# Fitting a nanobody to a Streptomyces helix-turn-helix regulator

The surface covered by this nanobody lay mainly along two helical stretches of its target, a helix-turn-helix transcriptional regulator from Streptomyces. Leucine, isoleucine, valine and alanine side chains shared the site with charged arginines and glutamates.

Target sequence: MTSPSSSVQEARRALGKRLSEIRLEAGLTKRALANSLGWHESKCSRFESGTRPPSERDLRAWVLLAVHRARSRISSRRPGASRACTSSGAGWSAPA

Starting nanobody: EVQLVESGGGLVQAGGSLRLSCVASGINLANHLLAWYRQPPGNERDWVATILLTVTVYADSVKGRFTVSRDNAKNTLYLQMNSLEPEDTATYYCWDGARKIWGQGTLVTVSS

Here is the predicted structure of the unmutated complex.
């Protein structure tokens, strides 16, 4: 029987690795992602290392930013896209 | 050897429903960022929905009508499509962001 602490730490590390891969595939540094979400860089590092689990809100923000960034190469065809992600309260939106 | 295979596409009348499946072989989908995209005839591939763990996000055009889900025991990603409109006609693809692989696609045709 595995210890609960060991199993939880493995899950956190696995998620952190996936978050790092998602960010890198979107072409974002930790600093860029943190700036876009209004976070300190250390928050990104803790999530990616598995030191701290992200909340569901954090995960949604991460995923939406990555999806939005992947679509940015066609964003010139969508004038009037939602406000830029410089504001943590209203700076991102799901693609149309 | 590593594959995503979509199924469940077909012809359906407007207002109808369809459930797409994407079965993975040679890889485990757990903890992967998974997505559905669609390519309408003569158009570019458009994002539809993404799932990571319990978090789901949707394109505005499908919110409230489509639901993405995952069954880790069956190694399968699903897309439940309700209240279908002719504009939903497209080839639907699943995408595994961790492995950067696409399925072969399944055609959905919505007739008016």
């Amino acid at each position: 029987m595995t210890s609960p602490s060991s199993s939880v730490q493995e899950a956190r590390r696995a998620l952190g690795k996936r978050l790092s891969e998602i960010r890198l595939e979107a072409g974002l540094t930790k600093r860029a992602l943190a700036n876009s979400l209004g976070w300190h860089e250390s928050k990104c590092s803790r999530f990616e290392s598995g030191t701290r689990p992200p909340s569901e809100r954090d995960l949604r923000a991460w995923v939406l930013l990555a999806v939005h960034r992947a679509r940015s190469r066609i964003s010139s065809r969508r004038p009037g896209a939602s406000r830029a992600c410089t504001s943590s309260g209203a700076g991102w939106s799901a693609p149309a | 050897e590593v594959q995503l295979v979509e199924s469940g596409g077909g012809l359906v009348q407007a207002g109808g429903s369809l459930r797409l499946s994407c079965v993975a072989s040679g890889i485990n989908l757990a903890n992967h960022l998974l997505a559905w995209y669609r390519q309408p005839p003569g158009n570019e591939r458009d994002w539809v929905a993404t799932i990571l763990l319990t978090v789901t996000v949707y394109a505005d055009s499908v919110k409230g009508r489509f639901t993405v889900s995952r069954d880790n025991a069956k190694n399968t990603l699903y897309l439940q499509m309700n209240s279908l409109e002719p504009e939903d006609t497209a080839t639907y693809y699943c995408w595994d962001g961790a492995r950067k692989i696409w399925g072969q696609g399944t055609l959905v045709t919505v007739s008016s």

All structures and outcomes here were computed rather than measured, with each mutant judged by the score of its predicted interface. Numbering is sequential along each chain and follows no antibody scheme.

At the start, the nanobody's first binding loop, CDR1, met the target's Arg18 and Ile22. CDR2 lay mostly along the target helix from Glu56 to Val67, and CDR3 reached the target's Glu25. A script made each mutant from the working design, meaning the best sequence up to that point.

## Leu52 to Phe, Gly97 to Gln, Ala98 to Thr

The first mutant combined Leu52 to Phe in CDR2 with Gly97 to Gln and Ala98 to Thr in CDR3, and was far superior by the score. Leu52 had touched only the target's Val63, whereas Phe also reached Leu15, Arg18 and Ile22, plausibly bridging the helices with its broad ring. Gln97 settled against the target's Glu25 and Thr98 against Arg18, which their predecessors had only grazed. The binder also shifted, and no single mutation could take the credit. All three entered the working design.

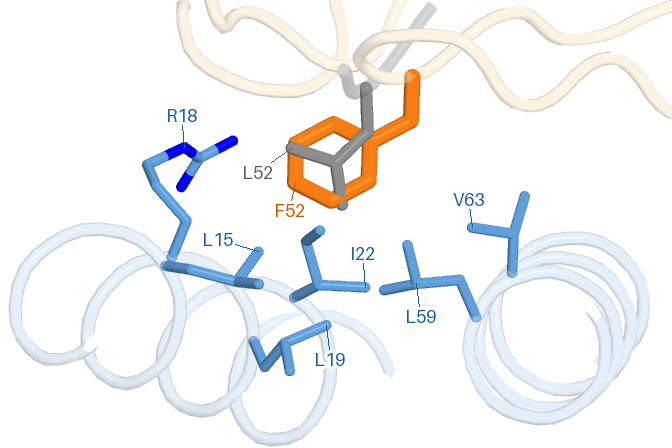
Leu52 to Phe, with the old side chain gray, the new one orange, and target residues including Leu15, Arg18, Ile22 and Val63 blue. In every panel, a dashed line is a polar contact in that particular model; the text counts only contacts that most of the models share.

## Thr54 to Ser

Changing Thr54 to Ser in CDR2 was predicted to be neutral. Thr had no consistent partner and Ser merely brushed the target's Glu56, so the lost methyl group apparently mattered little, even though the binder moved. The working design kept Thr54.

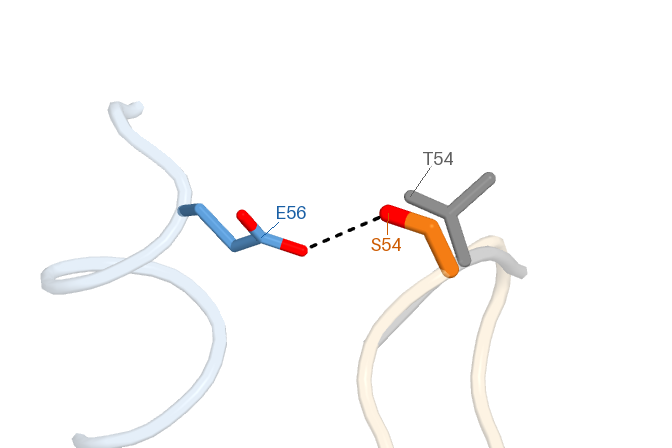
Thr54 to Ser beside the target's Glu56.

## Asn28 to Thr, Phe52 to Leu, Thr98 to Ser

For Asn28 to Thr, Phe52 to Leu and Thr98 to Ser together, the predicted effect was strongly negative. Position 28 in CDR1 stayed off the target. Leu52 kept only Val63 of the ring's target partners, and Ser98 skimmed the target's Arg18 and Glu21, where Thr had rested on Arg18. Thinner packing was the likely cost, and the mutant was dropped.

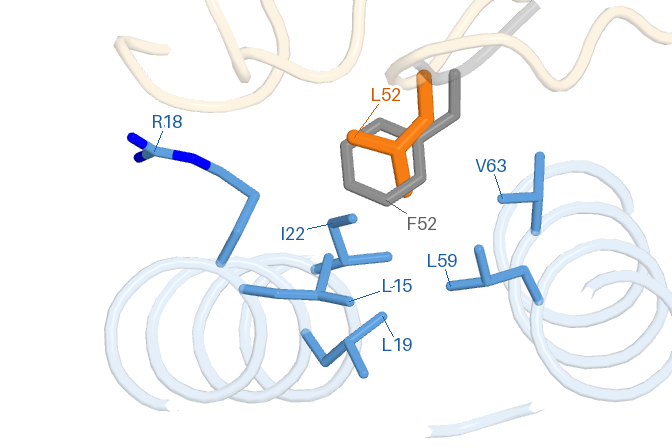
Phe52 to Leu among the target's Leu15, Arg18, Ile22 and Val63.

## Thr50 to Trp

The CDR2 mutation Thr50 to Trp was inferior by the score. Both side chains lay against the target's Val67, so the much larger indole found no new partner. The binder shifted, perhaps to accommodate the bulk. Thr50 stayed.

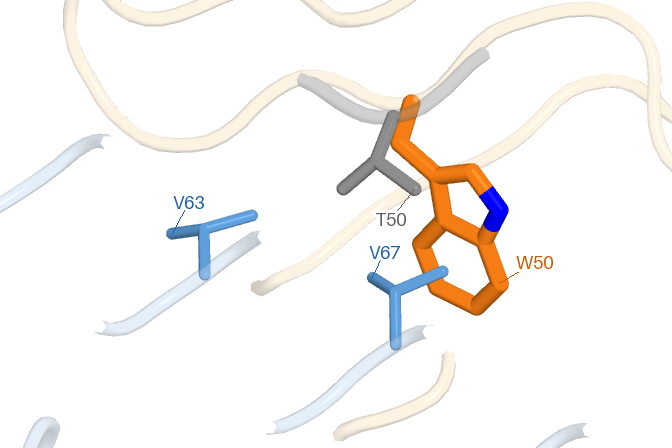
Thr50 to Trp near the target's Val63 and Val67.

## Asn31 to Asp, Leu33 to Val, Val57 to Tyr

Combining Asn31 to Asp and Leu33 to Val in CDR1 with Val57 to Tyr in CDR2 was predicted to be highly deleterious. Asp31 added a salt bridge to the target's Arg18, and Val33 still touched Ile22. Tyr57 extended from the target's Leu64 to Arg60 and Val63, hydrogen bonding to the Arg60 backbone. However, the binder moved and its Thr56 lost a backbone hydrogen bond to Arg60. These contacts did not readily explain so large a decline, and none of the mutations was kept.

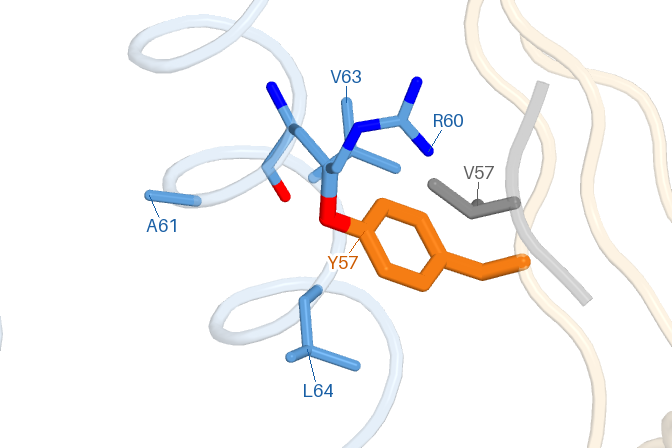
Val57 to Tyr with the target's Arg60, Val63 and Leu64.

## Ala30 to Glu, Phe52 to Leu, Arg99 to Lys

A mutant carrying Ala30 to Glu, Phe52 to Leu and Arg99 to Lys was far inferior by the score. Positions 30 and 99 had no stable target contact before or after. Suspicion therefore fell on Leu52, which again gave up the target's Leu15, Arg18 and Ile22. The binder's Thr56 also lost its bond to Arg60, and the working design stood.

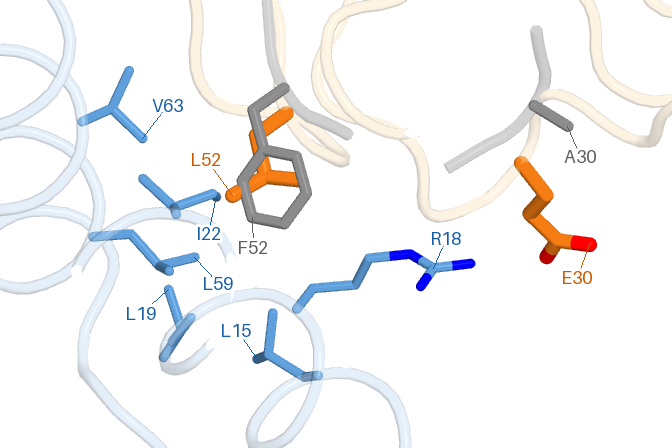
Phe52 to Leu and Ala30 to Glu, shown with the target's Leu15, Arg18, Ile22 and Val63.

## Thr98 to Arg

On its own, Thr98 to Arg in CDR3 was predicted to be beneficial. The longer side chain still lay against the target's Arg18 and added a salt bridge to Glu21, while the binder's Gln97 gained a hydrogen bond to Arg18. These gains seemingly outweighed the repulsion between neighboring arginines. Arg98 joined the working design.

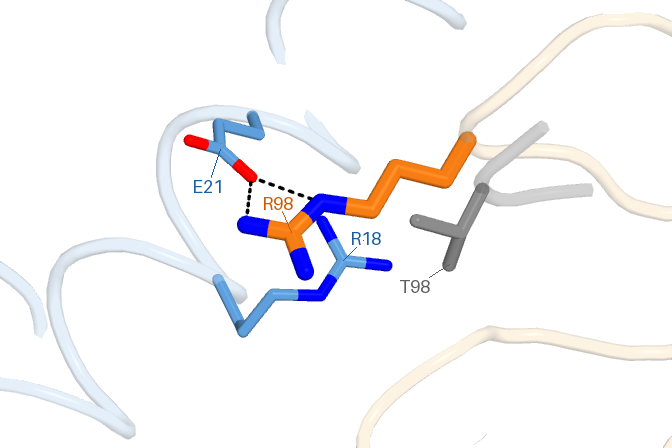
Thr98 to Arg beside the target's Arg18 and Glu21.

## Asn31 to Arg, Leu33 to Tyr, Phe52 to Tyr

The predicted effect of Asn31 to Arg, Leu33 to Tyr and Phe52 to Tyr was sharply negative. Position 31 lost its backbone hydrogen bond to the target's Arg18, Tyr52 exchanged Arg18 for Leu59, and Tyr33 reached Val63 as well as Ile22. The binder's Tyr37, Trp95 and Trp102 all came away from the target's Ile74, suggesting that the larger side chains had tilted the nanobody. The mutant was discarded.

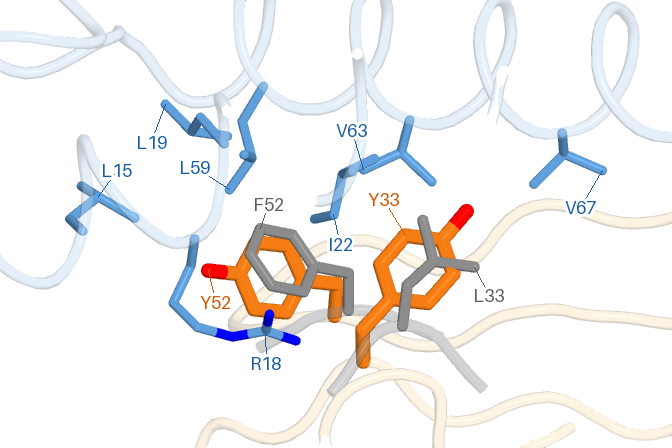
Phe52 to Tyr and Leu33 to Tyr among the target's Arg18, Ile22, Leu59 and Val63.

## Val57 to Ile, Arg98 to Ile

Pairing Val57 to Ile with Arg98 to Ile gave a mutant that was superior by the score. With one more carbon, Ile57 added the target's Val63 and Val67 to its contacts with Arg60 and Leu64. Ile98 gave up the salt bridge to the target's Glu21, but removed the like charge beside Arg18 and rested on both Arg18 and Ile22.

As the binder shifted, its Gln97 traded a hydrogen bond to Arg18 for one to the backbone of the target's Ala66. Wider nonpolar contact probably helped, although the two contributions could not be separated. Both isoleucines were carried forward.

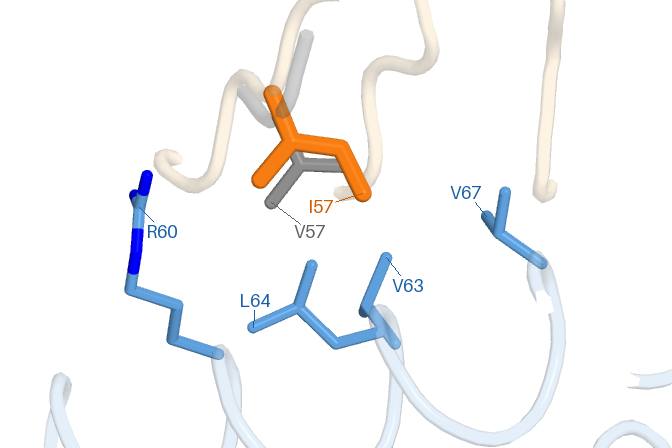
Val57 to Ile against the target's Arg60, Val63, Leu64 and Val67.

## Asn31 to Ser

Asn31 to Ser left the score about level. This CDR1 position bonded to the target's Arg18 through a backbone hydrogen bond, which survived the swap and presumably made the side chain less important. Asn31 was retained.

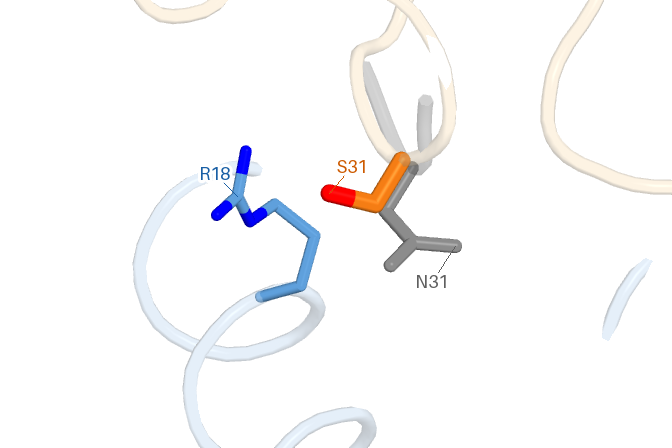
Asn31 to Ser next to the target's Arg18.

## Leu33 to Ser, Thr54 to Ala

Together, Leu33 to Ser and Thr54 to Ala were predicted to be strongly deleterious. Ala54 grazed the target's Glu56 as Thr had. Ser33 still met the target's Ile22, but a small polar group probably covered that greasy residue poorly. CDR3 also changed partners as the binder moved: Trp95 left the target's Ala70, Ile98 left Ile22, and Gln97 switched from the backbone of Ala66 to that of Ile22. Neither mutation was adopted.

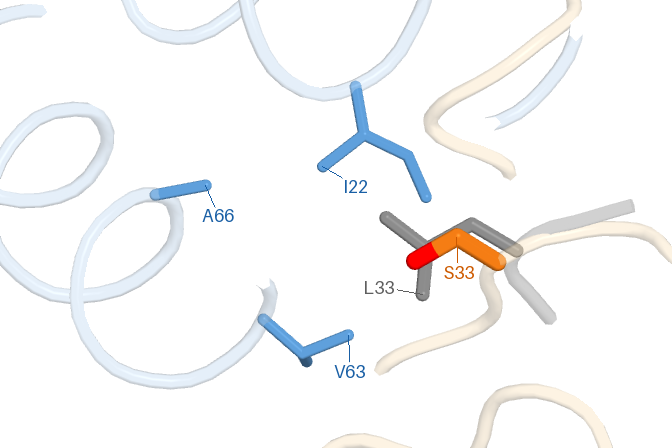
Leu33 to Ser with the target's Ile22, Val63 and Ala66.

## Ala30 to Ser, Thr54 to Ser

Ala30 to Ser with Thr54 to Ser had a neutral predicted effect. Position 30 still lacked a steady partner and position 54 only brushed the target's Glu56, as might be expected at the rim of an interface. The working design was unchanged.

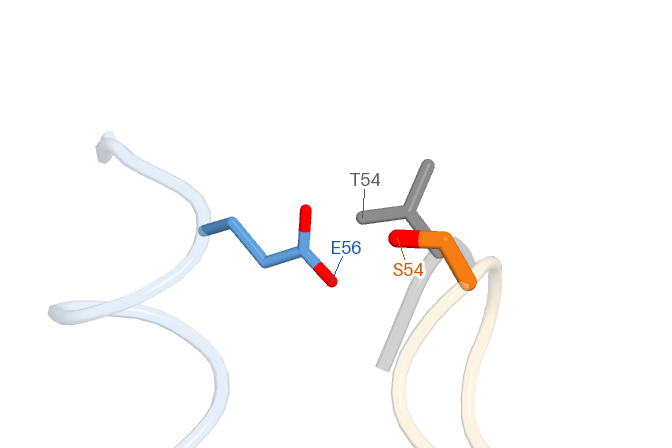
Thr54 to Ser near the target's Glu56.

## Gln97 to Tyr, Ile98 to Met

With Gln97 to Tyr and Ile98 to Met, the nanobody was far inferior by the score. Gln97 had linked the target's helices through hydrogen bonds to Glu25 and the Ala66 backbone. Tyr made neither and leaned on Ala70, which the binder's Trp95 no longer touched. Met98 kept the target's Arg18 and Ile22 and added Glu21, making position 97 the likelier cause. Both mutations were set aside.

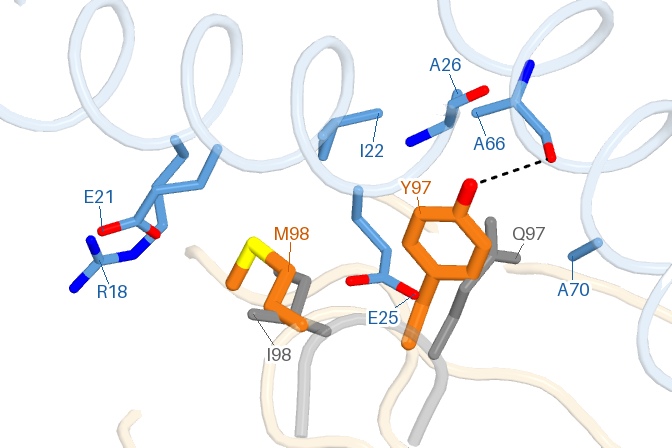
Gln97 to Tyr and Ile98 to Met facing the target's Arg18, Ile22, Glu25, Ala66 and Ala70.

## Leu33 to Ile, Ile98 to Pro

Leu33 to Ile plus Ile98 to Pro had a large negative predicted effect. Ile33 stayed on the target's Ile22, but Pro98 lost hold of both Arg18 and Ile22. Proline restricts the backbone and may have reshaped CDR3, since Gln97 and Trp95 also parted from the target's Ala66 and Ala70. The working design held its place.

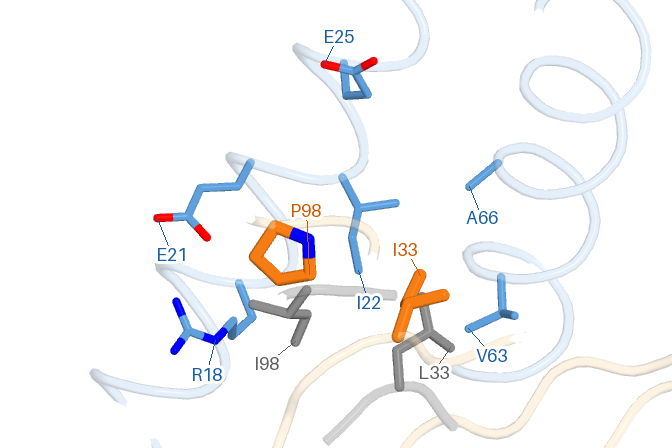
Leu33 to Ile and Ile98 to Pro with the target's Arg18, Glu21, Ile22 and Ala66.

## Phe52 to Leu, Gln97 to Phe, Ile98 to Ser

The combination of Phe52 to Leu, Gln97 to Phe and Ile98 to Ser was predicted to be severely deleterious. In the shifted complex, Leu52 touched only the target's Leu15 and Leu59. Phe97 replaced glutamine's hydrogen bonds with a contact to Val67, and Ser98 bonded to Glu21 instead of covering Arg18 and Ile22. Any of these losses could have contributed, and the mutant went no further.

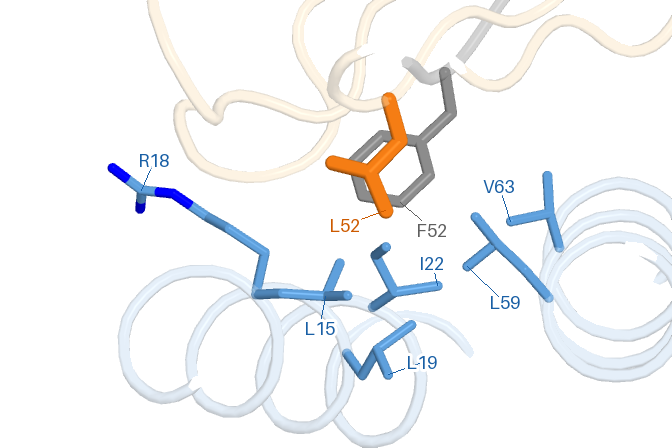
Phe52 to Leu amid the target's Leu15, Arg18, Ile22, Leu59 and Val63.

## Phe52 to Val, Ile57 to Leu

The CDR2 pair Phe52 to Val and Ile57 to Leu was greatly inferior by the score. The nanobody could not be placed reliably on the target, so there were no new contacts to interpret. Both original residues had made broad contacts around the target's Val63, and both were kept.

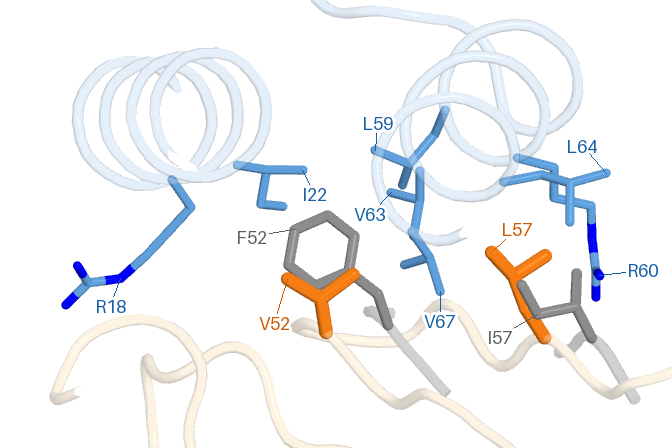
Phe52 to Val and Ile57 to Leu, drawn with the target's Ile22, Arg60, Val63 and Leu64.

## Ile57 to Val, Ile98 to Ser

For Ile57 to Val with Ile98 to Ser, the predicted effect was negative. Val57 retained only the target's Leu64, while Ser98 offered a hydrogen bond to Arg18 in place of packing against Arg18 and Ile22. The binder moved, and its Trp95 lost the target's Ala70 and Ile74. The new bond apparently could not make up for the reduced nonpolar contact, and the isoleucines remained.

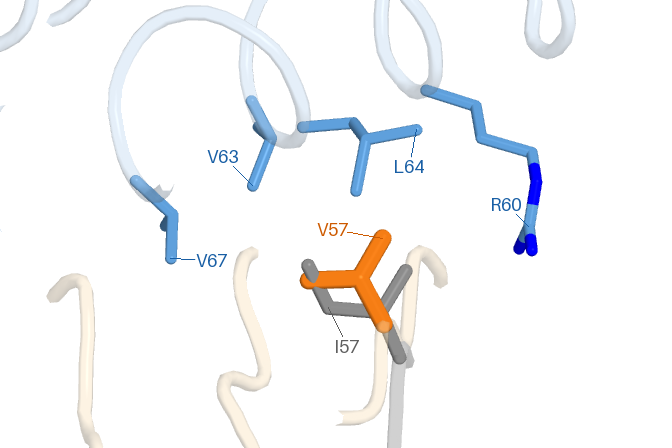
Ile57 to Val alongside the target's Arg60, Val63, Leu64 and Val67.

## Asn31 to Gln, Leu33 to Val, Gln97 to Tyr

Introducing Asn31 to Gln, Leu33 to Val and Gln97 to Tyr was predicted to be highly deleterious. Gln31 and Val33 preserved the contacts with the target's Arg18 and Ile22. Tyr97 again forfeited the bonds to the target's Glu25 and Ala66 and replaced the binder's Trp95 on Ala70. That repetition pointed to position 97, though the shorter Val33 may have contributed. The mutant was not kept.

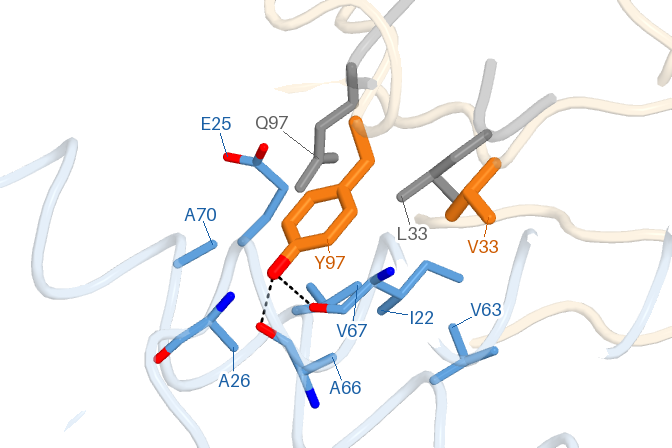
Gln97 to Tyr and Leu33 to Val near the target's Ile22, Glu25, Ala66 and Ala70.

## The final design and what the predictions favored

The best design was the one reached through Val57 to Ile and Arg98 to Ile. It differed from the start by Leu52 to Phe, Val57 to Ile, Gly97 to Gln and Ala98 to Ile. It was far superior to that start by the score, and its interface was predicted with confidence.

Final nanobody: EVQLVESGGGLVQAGGSLRLSCVASGINLANHLLAWYRQPPGNERDWVATIFLTVTIYADSVKGRFTVSRDNAKNTLYLQMNSLEPEDTATYYCWDQIRKIWGQGTLVTVSS

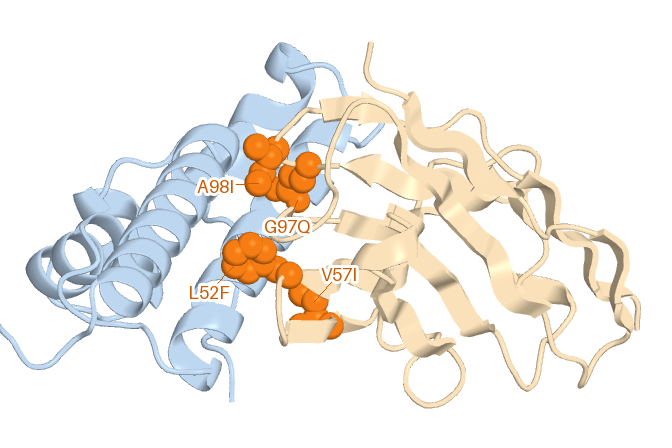
The whole final complex, with the target pale blue, the binder pale orange and the side chains that differ from the start as orange spheres.

The predictions favored a binder with well-fitted nonpolar side chains across both helices: Phe52 spanning the target's Leu15, Arg18, Ile22 and Val63, Ile57 lying along Arg60 to Val67, and Leu33 on Ile22. At binder position 98, Arg improved on Thr, and Ile did better still when paired with Ile57. At position 97 they favored glutamine, whose amide could bond to both helices. Most of these preferences were inferred from combined mutations. The binder's Tyr37, Trp47, Trp95 and Trp102 covered the target from Val67 to Ile74, but were never varied.

Small substitutions at binder positions 30, 31 and 54, specifically to serine, made little predicted difference. The changes to avoid, by these predictions, were a bulky Trp at 50 and combinations that replaced Phe52 or Leu33, put an aromatic ring at 97, or placed Ser or Pro at 98.